The target is a DUF6978 family protein from Lactobacillaceae: MEKKLDLNNLNEKDVSYLINTLKYPSQEFKVEDIFNTLTTLNLYRVKKDAIVLGVIDDIEYVLHVSVSKYFDIEKRYSIHLRFKDNNEHLIRVDVGSGHHNPNGYPDCSHIDHIHIYNPDIEPHDAIAYPLSNYLDQFPNVSIIIKAFEEFLVYTNIEMGGEKNERAGNETKLS

The starting design is a 75-residue minibinder: HHHHDDDDDDDHDDDDEARRFHSSDHLQSIVEELQRRIRALLRRYRGGGGFTSRERARLFAYLILYIILAQLLQQ

Predicted starting complex, target first:
């Protein structure tokens, strides 16, 4: 992929490509280090946002989770992937909140919903659609852990651990 | 106007009364569940089989979410 995308002026084909293209976190995660990570905590220098990188296009994203500190966090949360360079949201899933769409769009004022970068509207995340239209992708949003897994699958964010397999045969997955 | 709080009818209702109850107990519970899931995967890894692609995806998701939520506990 050699074309340069203007993140302020994506079309529908660009948006679909960006949702589906393979992405890796910019931080390296080694299996061996994860065990130590669980015991020392402060894991320490890691922000509540993760930087994610498109493998083919080198576009940088911010993966963000927002939870309520006043509600049961599984009743109200948000997960989004936004472009690091201009902070435009590519995709955002909102559970437990509402959204007021303009006339002509679905009523999302009291339901879980999803925003996808809309080339025809500014701001590009102004329009939401019922999350119930995406049950194949997000069947389990009542459980934040599962919803987050489903979000990573939908946006094609992977760990990239195959490069570390060269460290030893017994760690090779295939 | 960020859309994670699209209509103002969410987080702000909680501020006064819910703060004292403190969602951190539930947050702590989720963080502990993530730790258990990560440890279970690591135990299988040490059992010699390596990870399938599905297990790697789960480990990654659990780790990232754990890191994000654990930092919120420290606030």
């Amino acid at each position: 992929m050699e074309k340069k995308l203007d993140l302020n002026n994506l079309n529908e084909k660009d948006v679909s490509y960006l949702i589906n293209t393979l992405k890796y976190p910019s931080q390296e995660f080694k299996v061996e280090d994860i065990f130590n990570t669980l015991t020392t905590l402060n894991l320490y220098r890691v922000k509540k946002d993760a930087i994610v990188l498109g493998v083919i296009d080198d576009i940088e994203y911010v993966l963000h989770v927002s939870v309520s500190k006043y509600f049961d966090i599984e009743k109200r949360y948000s997960i989004h992937l936004r472009f690091k360079d201009n902070n435009e949201h590519l995709i955002r899933v909102d559970v437990g909140s509402g959204h007021h769409n303009p006339n002509g769009y679905p009523d999302c004022s009291h339901i879980d919903h999803i925003h996808i970068y809309n080339p025809d509207i500014e701001p590009h995340d102004a329009i939401a659609y019922p999350l119930s239209n995406y049950l194949d992708q997000f069947p389990n949003v009542s459980i934040i852990i599962k919803a987050f897994e489903e979000f990573l699958v939908y946006t094609n964010i992977e760990m990239g651990g195959e490069k570390n397999e060269r460290a030893g045969n017994e760690t090779k997955l295939s | 106007h960020h859309h994670h709080d699209d209509d103002d009818d969410d987080d702000h209702d909680d501020d006064d009364e819910a703060r004292r109850f403190h969602s951190s107990d539930h947050l702590q519970s989720i963080v502990e569940e993530l730790q258990r899931r990560i440890r279970a995967l690591l135990r299988r890894y040490r059992g010699g089989g390596g990870f399938t692609s599905r297990e790697r995806a789960r480990l990654f998701a659990y780790l990232i979410l754990y890191i994000i939520l654990a930092q919120l506990l420290q606030q």

The site is a largely hydrophobic surface formed by target Phe29, Ile34, Phe35, Leu38, Val65, Ile145 and Phe148, bordered by charged residues such as Lys48, Glu74 and Glu149. The binder lays two helices across it, with the second supplying the run of contacts from Arg56 to Gln71. All structures and binding effects here are computed, not measured, and may be mistaken. Each variant makes replacements in the best binder so far, called the reference, and is compared with it.

The first variant is Leu27Met + Arg37Tyr, and its predicted binding is much weaker. Both positions lie in the first helix, where Leu27 only grazes target Ile73 and Arg37 grazes target Ile145 and Glu149. The variant cannot be placed reliably on the target, and such light contacts do not explain so large a loss.

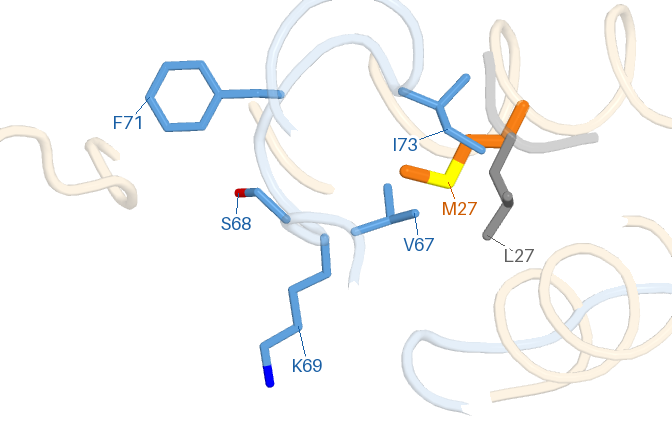
Leu27Met near target Val67, Phe71 and Ile73, with the old side chain in gray, the new one in orange and target residues in blue. Each close-up shows one of several predicted models, with close polar atoms joined by dashes; the text goes by what most predictions agree on, which may be fewer bonds.

With His4Glu + Arg58Lys, predicted binding is stronger. Loop position 4 makes no lasting contact before or after. In the second helix, Arg58 hardly reaches target Glu149, whereas Lys58 forms a salt bridge with it, and neighboring binder Leu59 gains contact with target Met159. The shorter lysine may position its charge better, although the two replacements are not tested separately. This variant becomes the reference.

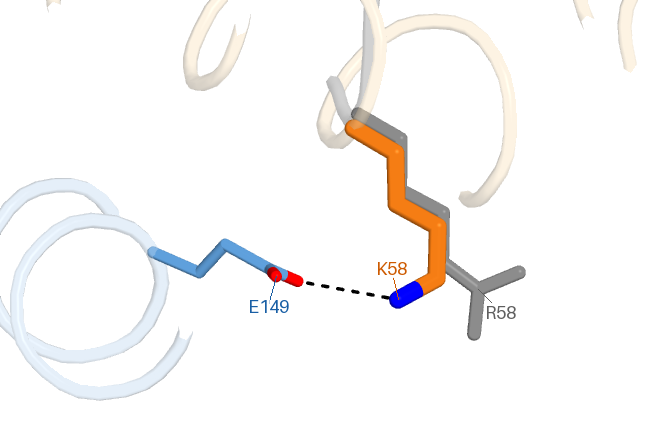
Arg58Lys beside target Glu149.

Lys58Pro weakens predicted binding. The salt bridge to target Glu149 gives way to a glancing contact, and the binder shifts. Proline has neither a charge nor a backbone NH for helical hydrogen bonding, so it may disturb the helix as well as remove the ion pair.

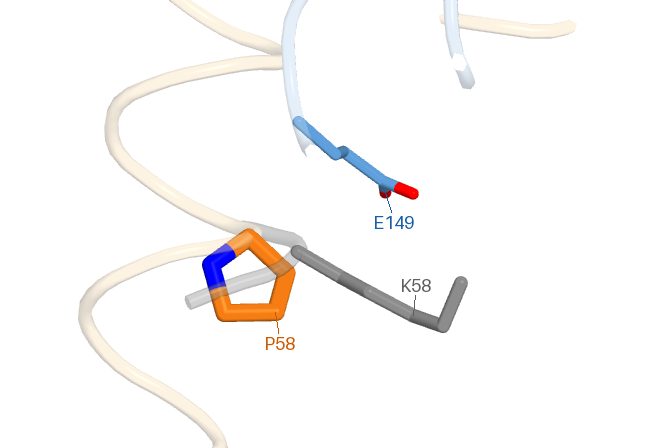
Lys58Pro beside target Glu149.

For Tyr62Phe, predicted binding is much weaker. Tyr62, in the second helix, rests against target Ile145 and Glu149, and the variant has no dependable bound model. Since phenylalanine keeps the ring and lacks only the hydroxyl, that group probably matters, perhaps as a hydrogen-bond donor to the glutamate.

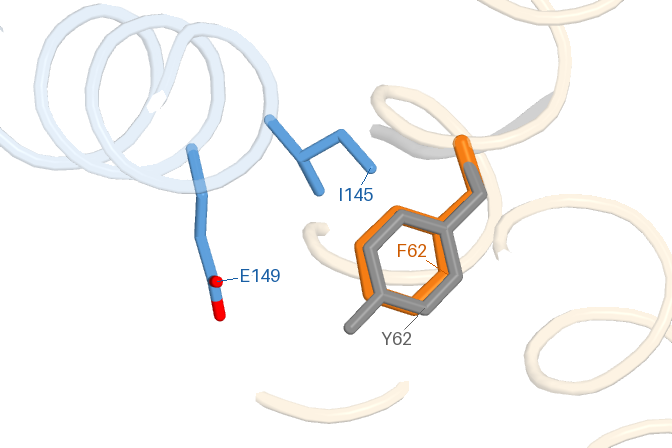
Tyr62Phe with target Ile145 and Glu149.

Leu59Arg makes predicted binding much weaker. Leu59 lies against target Met159, and with arginine no convincing complex emerges. A long, charged side chain is likely to be a poor match for this nonpolar contact.

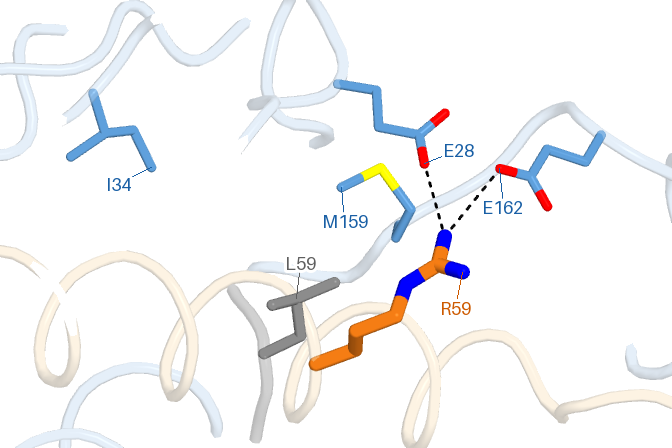
Leu59Arg among target Glu28, Ile34, Met159 and Glu162.

Gly50Trp, in the loop between the helices, gives weaker predicted binding. Glycine has no stable target contact, while tryptophan reaches Gly168, Asn169 and Lys172 near the target's C terminus. However, the binder moves, losing the Ser23 hydrogen bond to the backbone of target Lys69 and the Lys58 salt bridge. The added contacts apparently do not repay the disturbance.

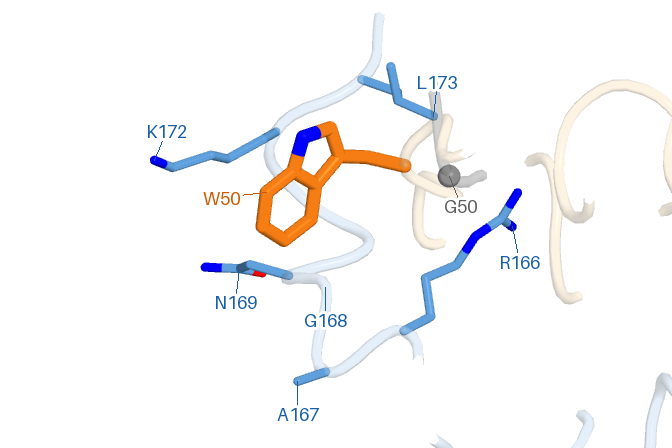
Gly50Trp near target Gly168, Asn169 and Lys172.

With Tyr62Ala + Tyr66Leu, predicted binding is much weaker. In the reference, Tyr62 covers target Ile145 and Glu149, and Tyr66, a helical turn away, meets target Leu38. Without the two rings, the binder finds no reliable placement. The earlier result at position 62 makes that replacement a suspect, but the share due to position 66 is unknown.

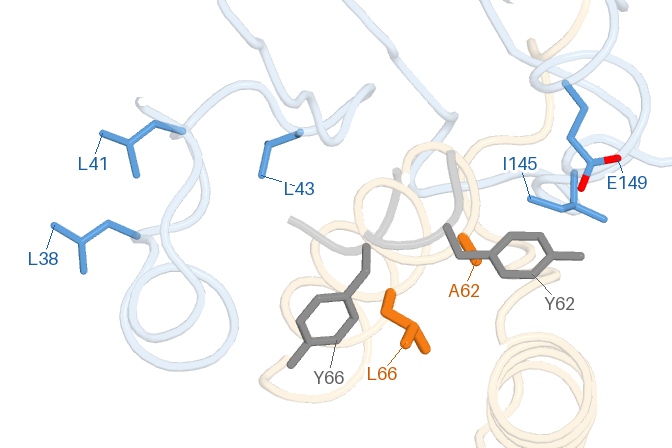
Tyr62Ala + Tyr66Leu with target Leu38, Leu43, Ile145 and Glu149.

Phe21Glu + Ile67His weakens predicted binding. Position 21 has no persistent contact in either form. Ile67 touches target Phe29 and Val46; histidine keeps the valine contact and hydrogen-bonds to its backbone, but leaves the phenylalanine. The binder shifts, and its Ser23 hydrogen bond and Tyr66 contact with target Leu38 disappear. The new polar bond may be a poor exchange for hydrophobic packing.

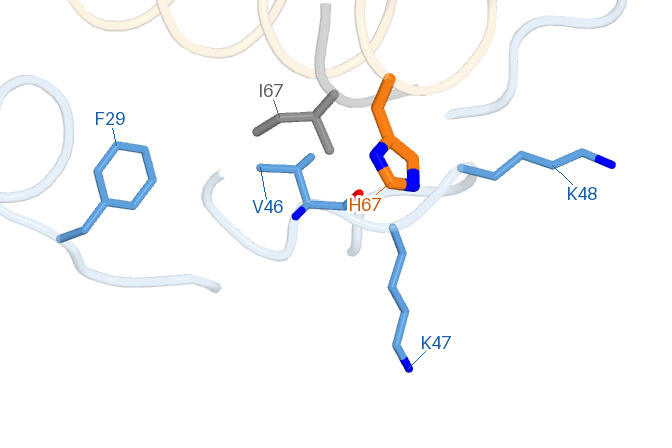
Ile67His beside target Phe29, Val46, Lys47 and Lys48.

For Tyr62Arg + Gln71Glu, predicted binding is much weaker, and the bound arrangement is uncertain. Gln71, late in the second helix, hydrogen-bonds to the backbone of target Val46, Lys47 and Lys48. Glutamate cannot donate hydrogen bonds as the amide does, and arginine removes the aromatic ring from target Ile145. Either change could be responsible.

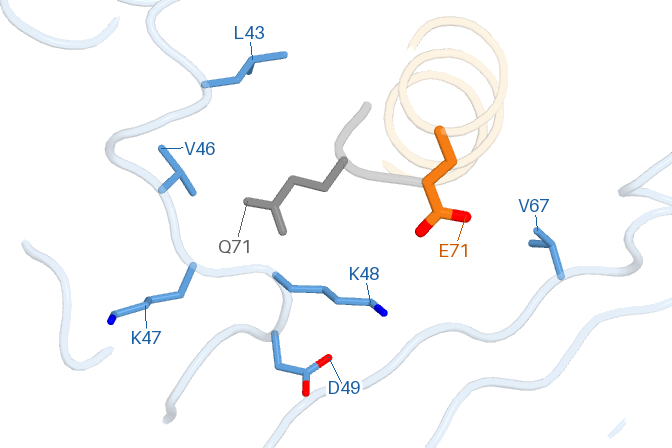
Gln71Glu near target Val46, Lys47 and Lys48, with the variant overlaid on the earlier design's pose.

Ile64Phe strengthens predicted binding. From the middle of the second helix, isoleucine contacts target Phe29 and Phe148. Phenylalanine keeps the latter and extends to target Lys48, Asp49, Ala50, Leu63 and Val65, suggesting that it fills space the smaller residue leaves open. As the binder resettles, Glu33 meets target Ile145 and Ser53 hydrogen-bonds to target Glu158. The gain comes despite loss of the Ser23 hydrogen bond and the Lys58 salt bridge, and Phe64 is carried forward.

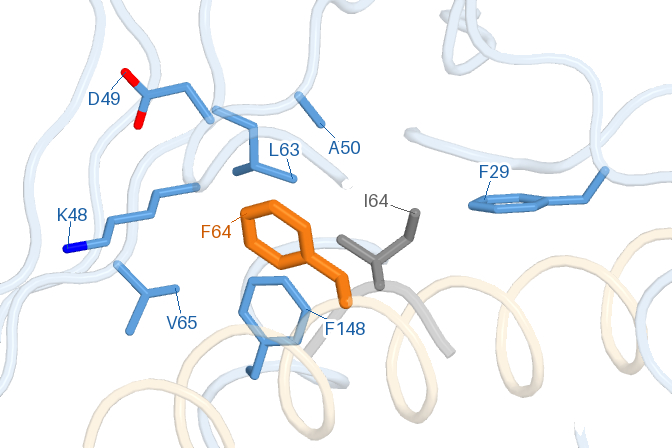
Ile64Phe among target Phe29, Lys48, Ala50, Leu63, Val65 and Phe148.

With Leu69Val + Leu72Val, predicted binding becomes much weaker. Position 69 keeps target Ile73 but loses target Val67, while position 72 leaves target Lys69 and only brushes that valine. The binder also shifts. Valine is shorter than leucine and less favorable in a helix, so both reach and helix stability may suffer.

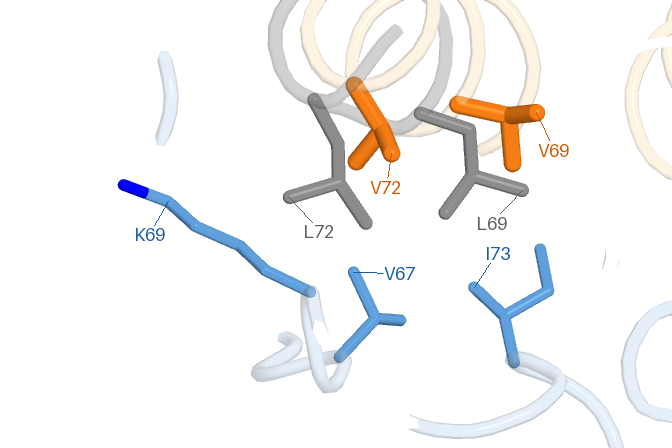
Leu69Val + Leu72Val with target Val67, Lys69 and Ile73.

Ser23Pro + Phe51Tyr leaves predicted binding about the same. Position 23 gives up its contact with target Asp72, loop position 51 has no steady partner with either ring, and binder Gln71 picks up target Leu43. These changes seem minor or offsetting, and the reference is kept.

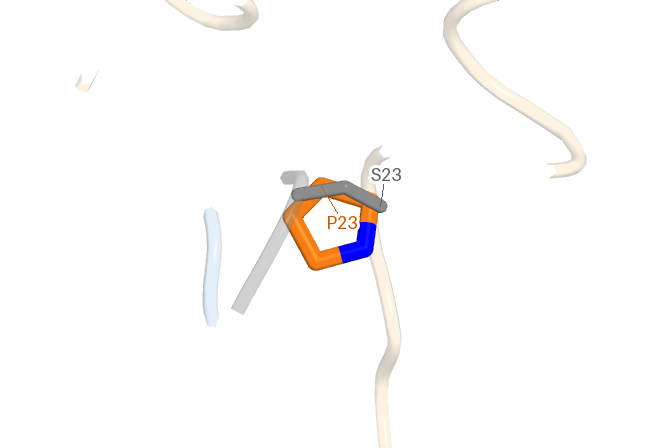
Ser23Pro, with the old binder overlaid on the new pose and no target residue near enough to draw.

Arg46Asn + Leu59Asn gives weaker predicted binding. Position 46 makes no sustained contact either way. Leu59 sits against target Ile34 in the current reference, whereas asparagine merely skims target Met159 in a shifted complex. Together with Leu59Arg, this suggests that position 59 needs a nonpolar side chain.

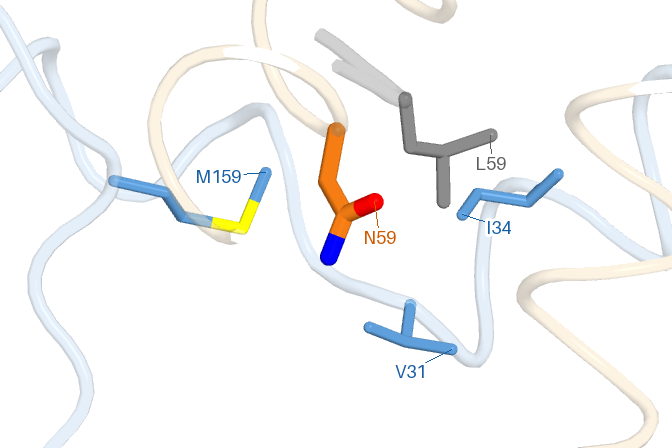
Leu59Asn near target Val31, Ile34 and Met159.

For Leu63Val, predicted binding is stronger. The binder's leucine contacts target Ile34, while valine contacts both Ile34 and Phe29. The binder adjusts, bringing Tyr66 to target Thr37 and drawing Phe64 off target Val65. A smaller side chain may let the second helix seat more comfortably here. This variant is the new reference.

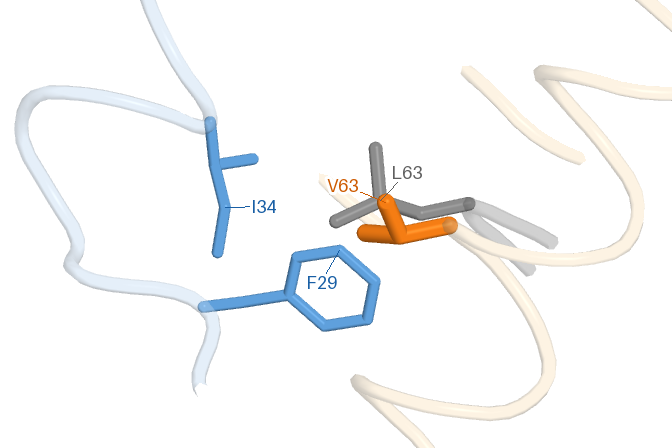
Leu63Val beside target Phe29 and Ile34.

Leu65Glu makes predicted binding much weaker. Leu65 nestles among target Val65, Ile145 and Phe148, and the variant yields no trustworthy complex. The likely cause is the cost of burying a carboxylate among hydrophobic side chains.

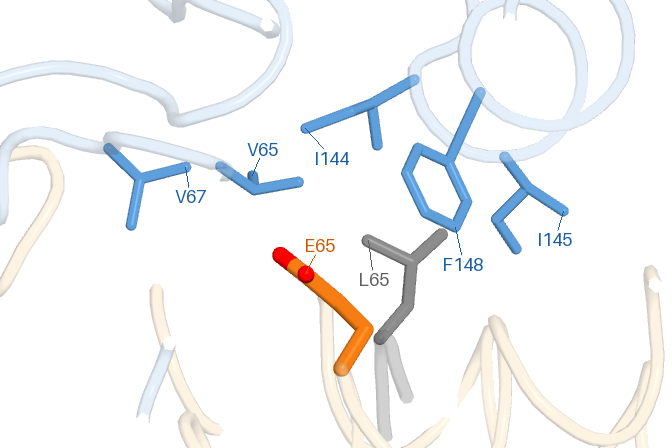
Leu65Glu with target Val65, Ile145 and Phe148, the variant overlaid on the earlier design's pose.

With Leu42Arg + Ala57Val, predicted binding is stronger. Ala57 only grazes the target, but valine packs against target Leu152 and Glu158, plausibly filling a small gap. In the first helix, Arg42 retains the leucine's contact with target Phe35 and loses target Val31. The binder shifts so that Tyr45 meets that phenylalanine and Phe51 meets both residues, while His26 loses its packing against target Asp72 and Tyr66 leaves target Thr37. Neither replacement can be credited alone, and both enter the reference.

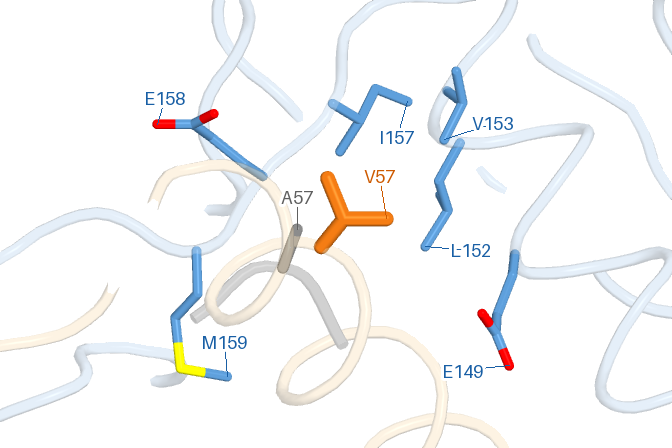
Ala57Val among target Leu152, Ile157, Glu158 and Met159.

Asp10Glu + Leu65Tyr leads to much weaker predicted binding. Loop position 10 has no regular partner in either design. Tyr65 keeps target Ile145 and Phe148 but trades target Val65 for Ile73 and Ile144. Meanwhile, binder Ile30 and Glu33 lose target Ile145, and His26 loses its hydrogen bond to target Glu74. The bulky ring may be crowding the first helix away.

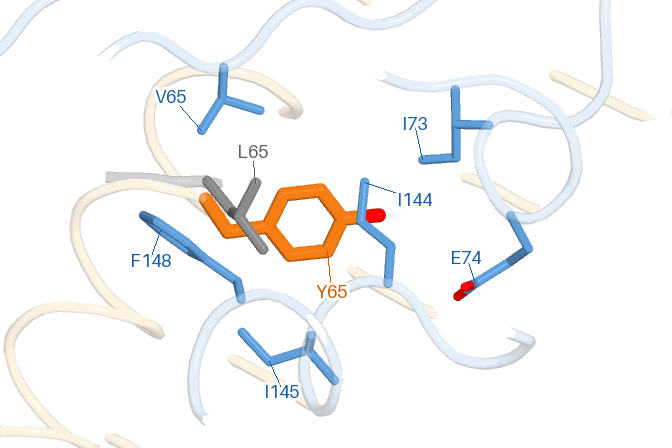
Leu65Tyr among target Val65, Ile73, Ile144, Ile145 and Phe148.

For Leu69Arg, predicted binding is much weaker. Leucine contacts target Ile73, whereas arginine finds no stable partner. In the shifted complex, binder Phe64 loses target Phe29 and Leu63, and Leu72 loses target Lys69. A charge at this nonpolar contact appears to unsettle packing along the second helix.

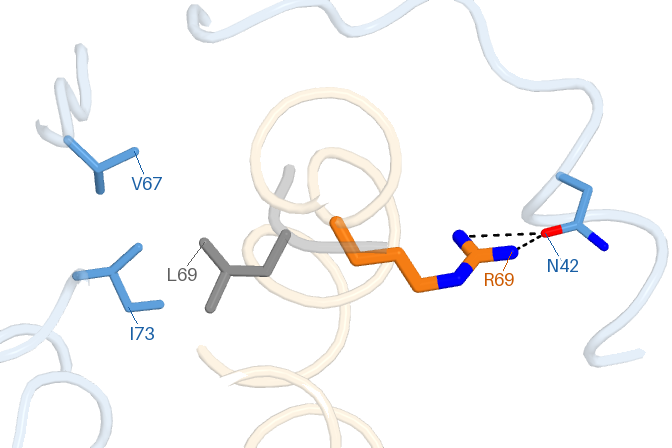
Leu69Arg near target Asn42, Val67 and Ile73.

The best design carries His4Glu + Leu42Arg + Ala57Val + Arg58Lys + Leu63Val + Ile64Phe. Its predicted binding is much stronger than that of the starting design, and its interface is modelled with confidence.

Its sequence is: HHHEDDDDDDDHDDDDEARRFHSSDHLQSIVEELQRRIRALRRRYRGGGGFTSRERVKLFAYVFLYIILAQLLQQ

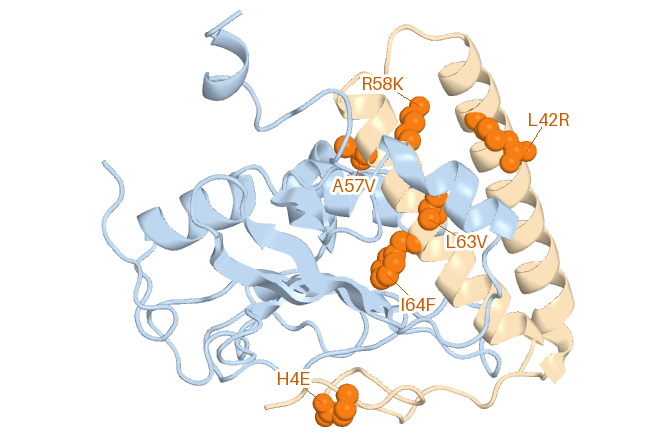
The final complex, with the target in pale blue, the binder in pale orange and side chains that differ from the start as orange spheres.

The predictions favor a binder whose second helix presents a closely fitted hydrophobic face. The clearest gains are phenylalanine at position 64, reaching between target Ala50, Leu63 and Phe148, and compact valine at 63, against target Phe29 and Ile34. Leucine is preferred over the alternatives tried at 59, 65 and 69. Position 62 favors tyrosine, which hydrogen-bonds to target Glu149 in the final model. Arg42, Val57, Lys58, Ile67, Gln71 and Leu72 in the binder are supported only by paired replacements, while Phe60 and the first helix's His26 and Ile30 make broad contacts but are untested.

The predictions disfavor charged or polar residues at the three leucine positions, loss of the Tyr62 hydroxyl, proline at 58 and tryptophan at loop position 50. Side-chain size is best judged position by position, since shortening leucine to valine strengthens predicted binding at 63 but greatly weakens it at 69 and 72 together.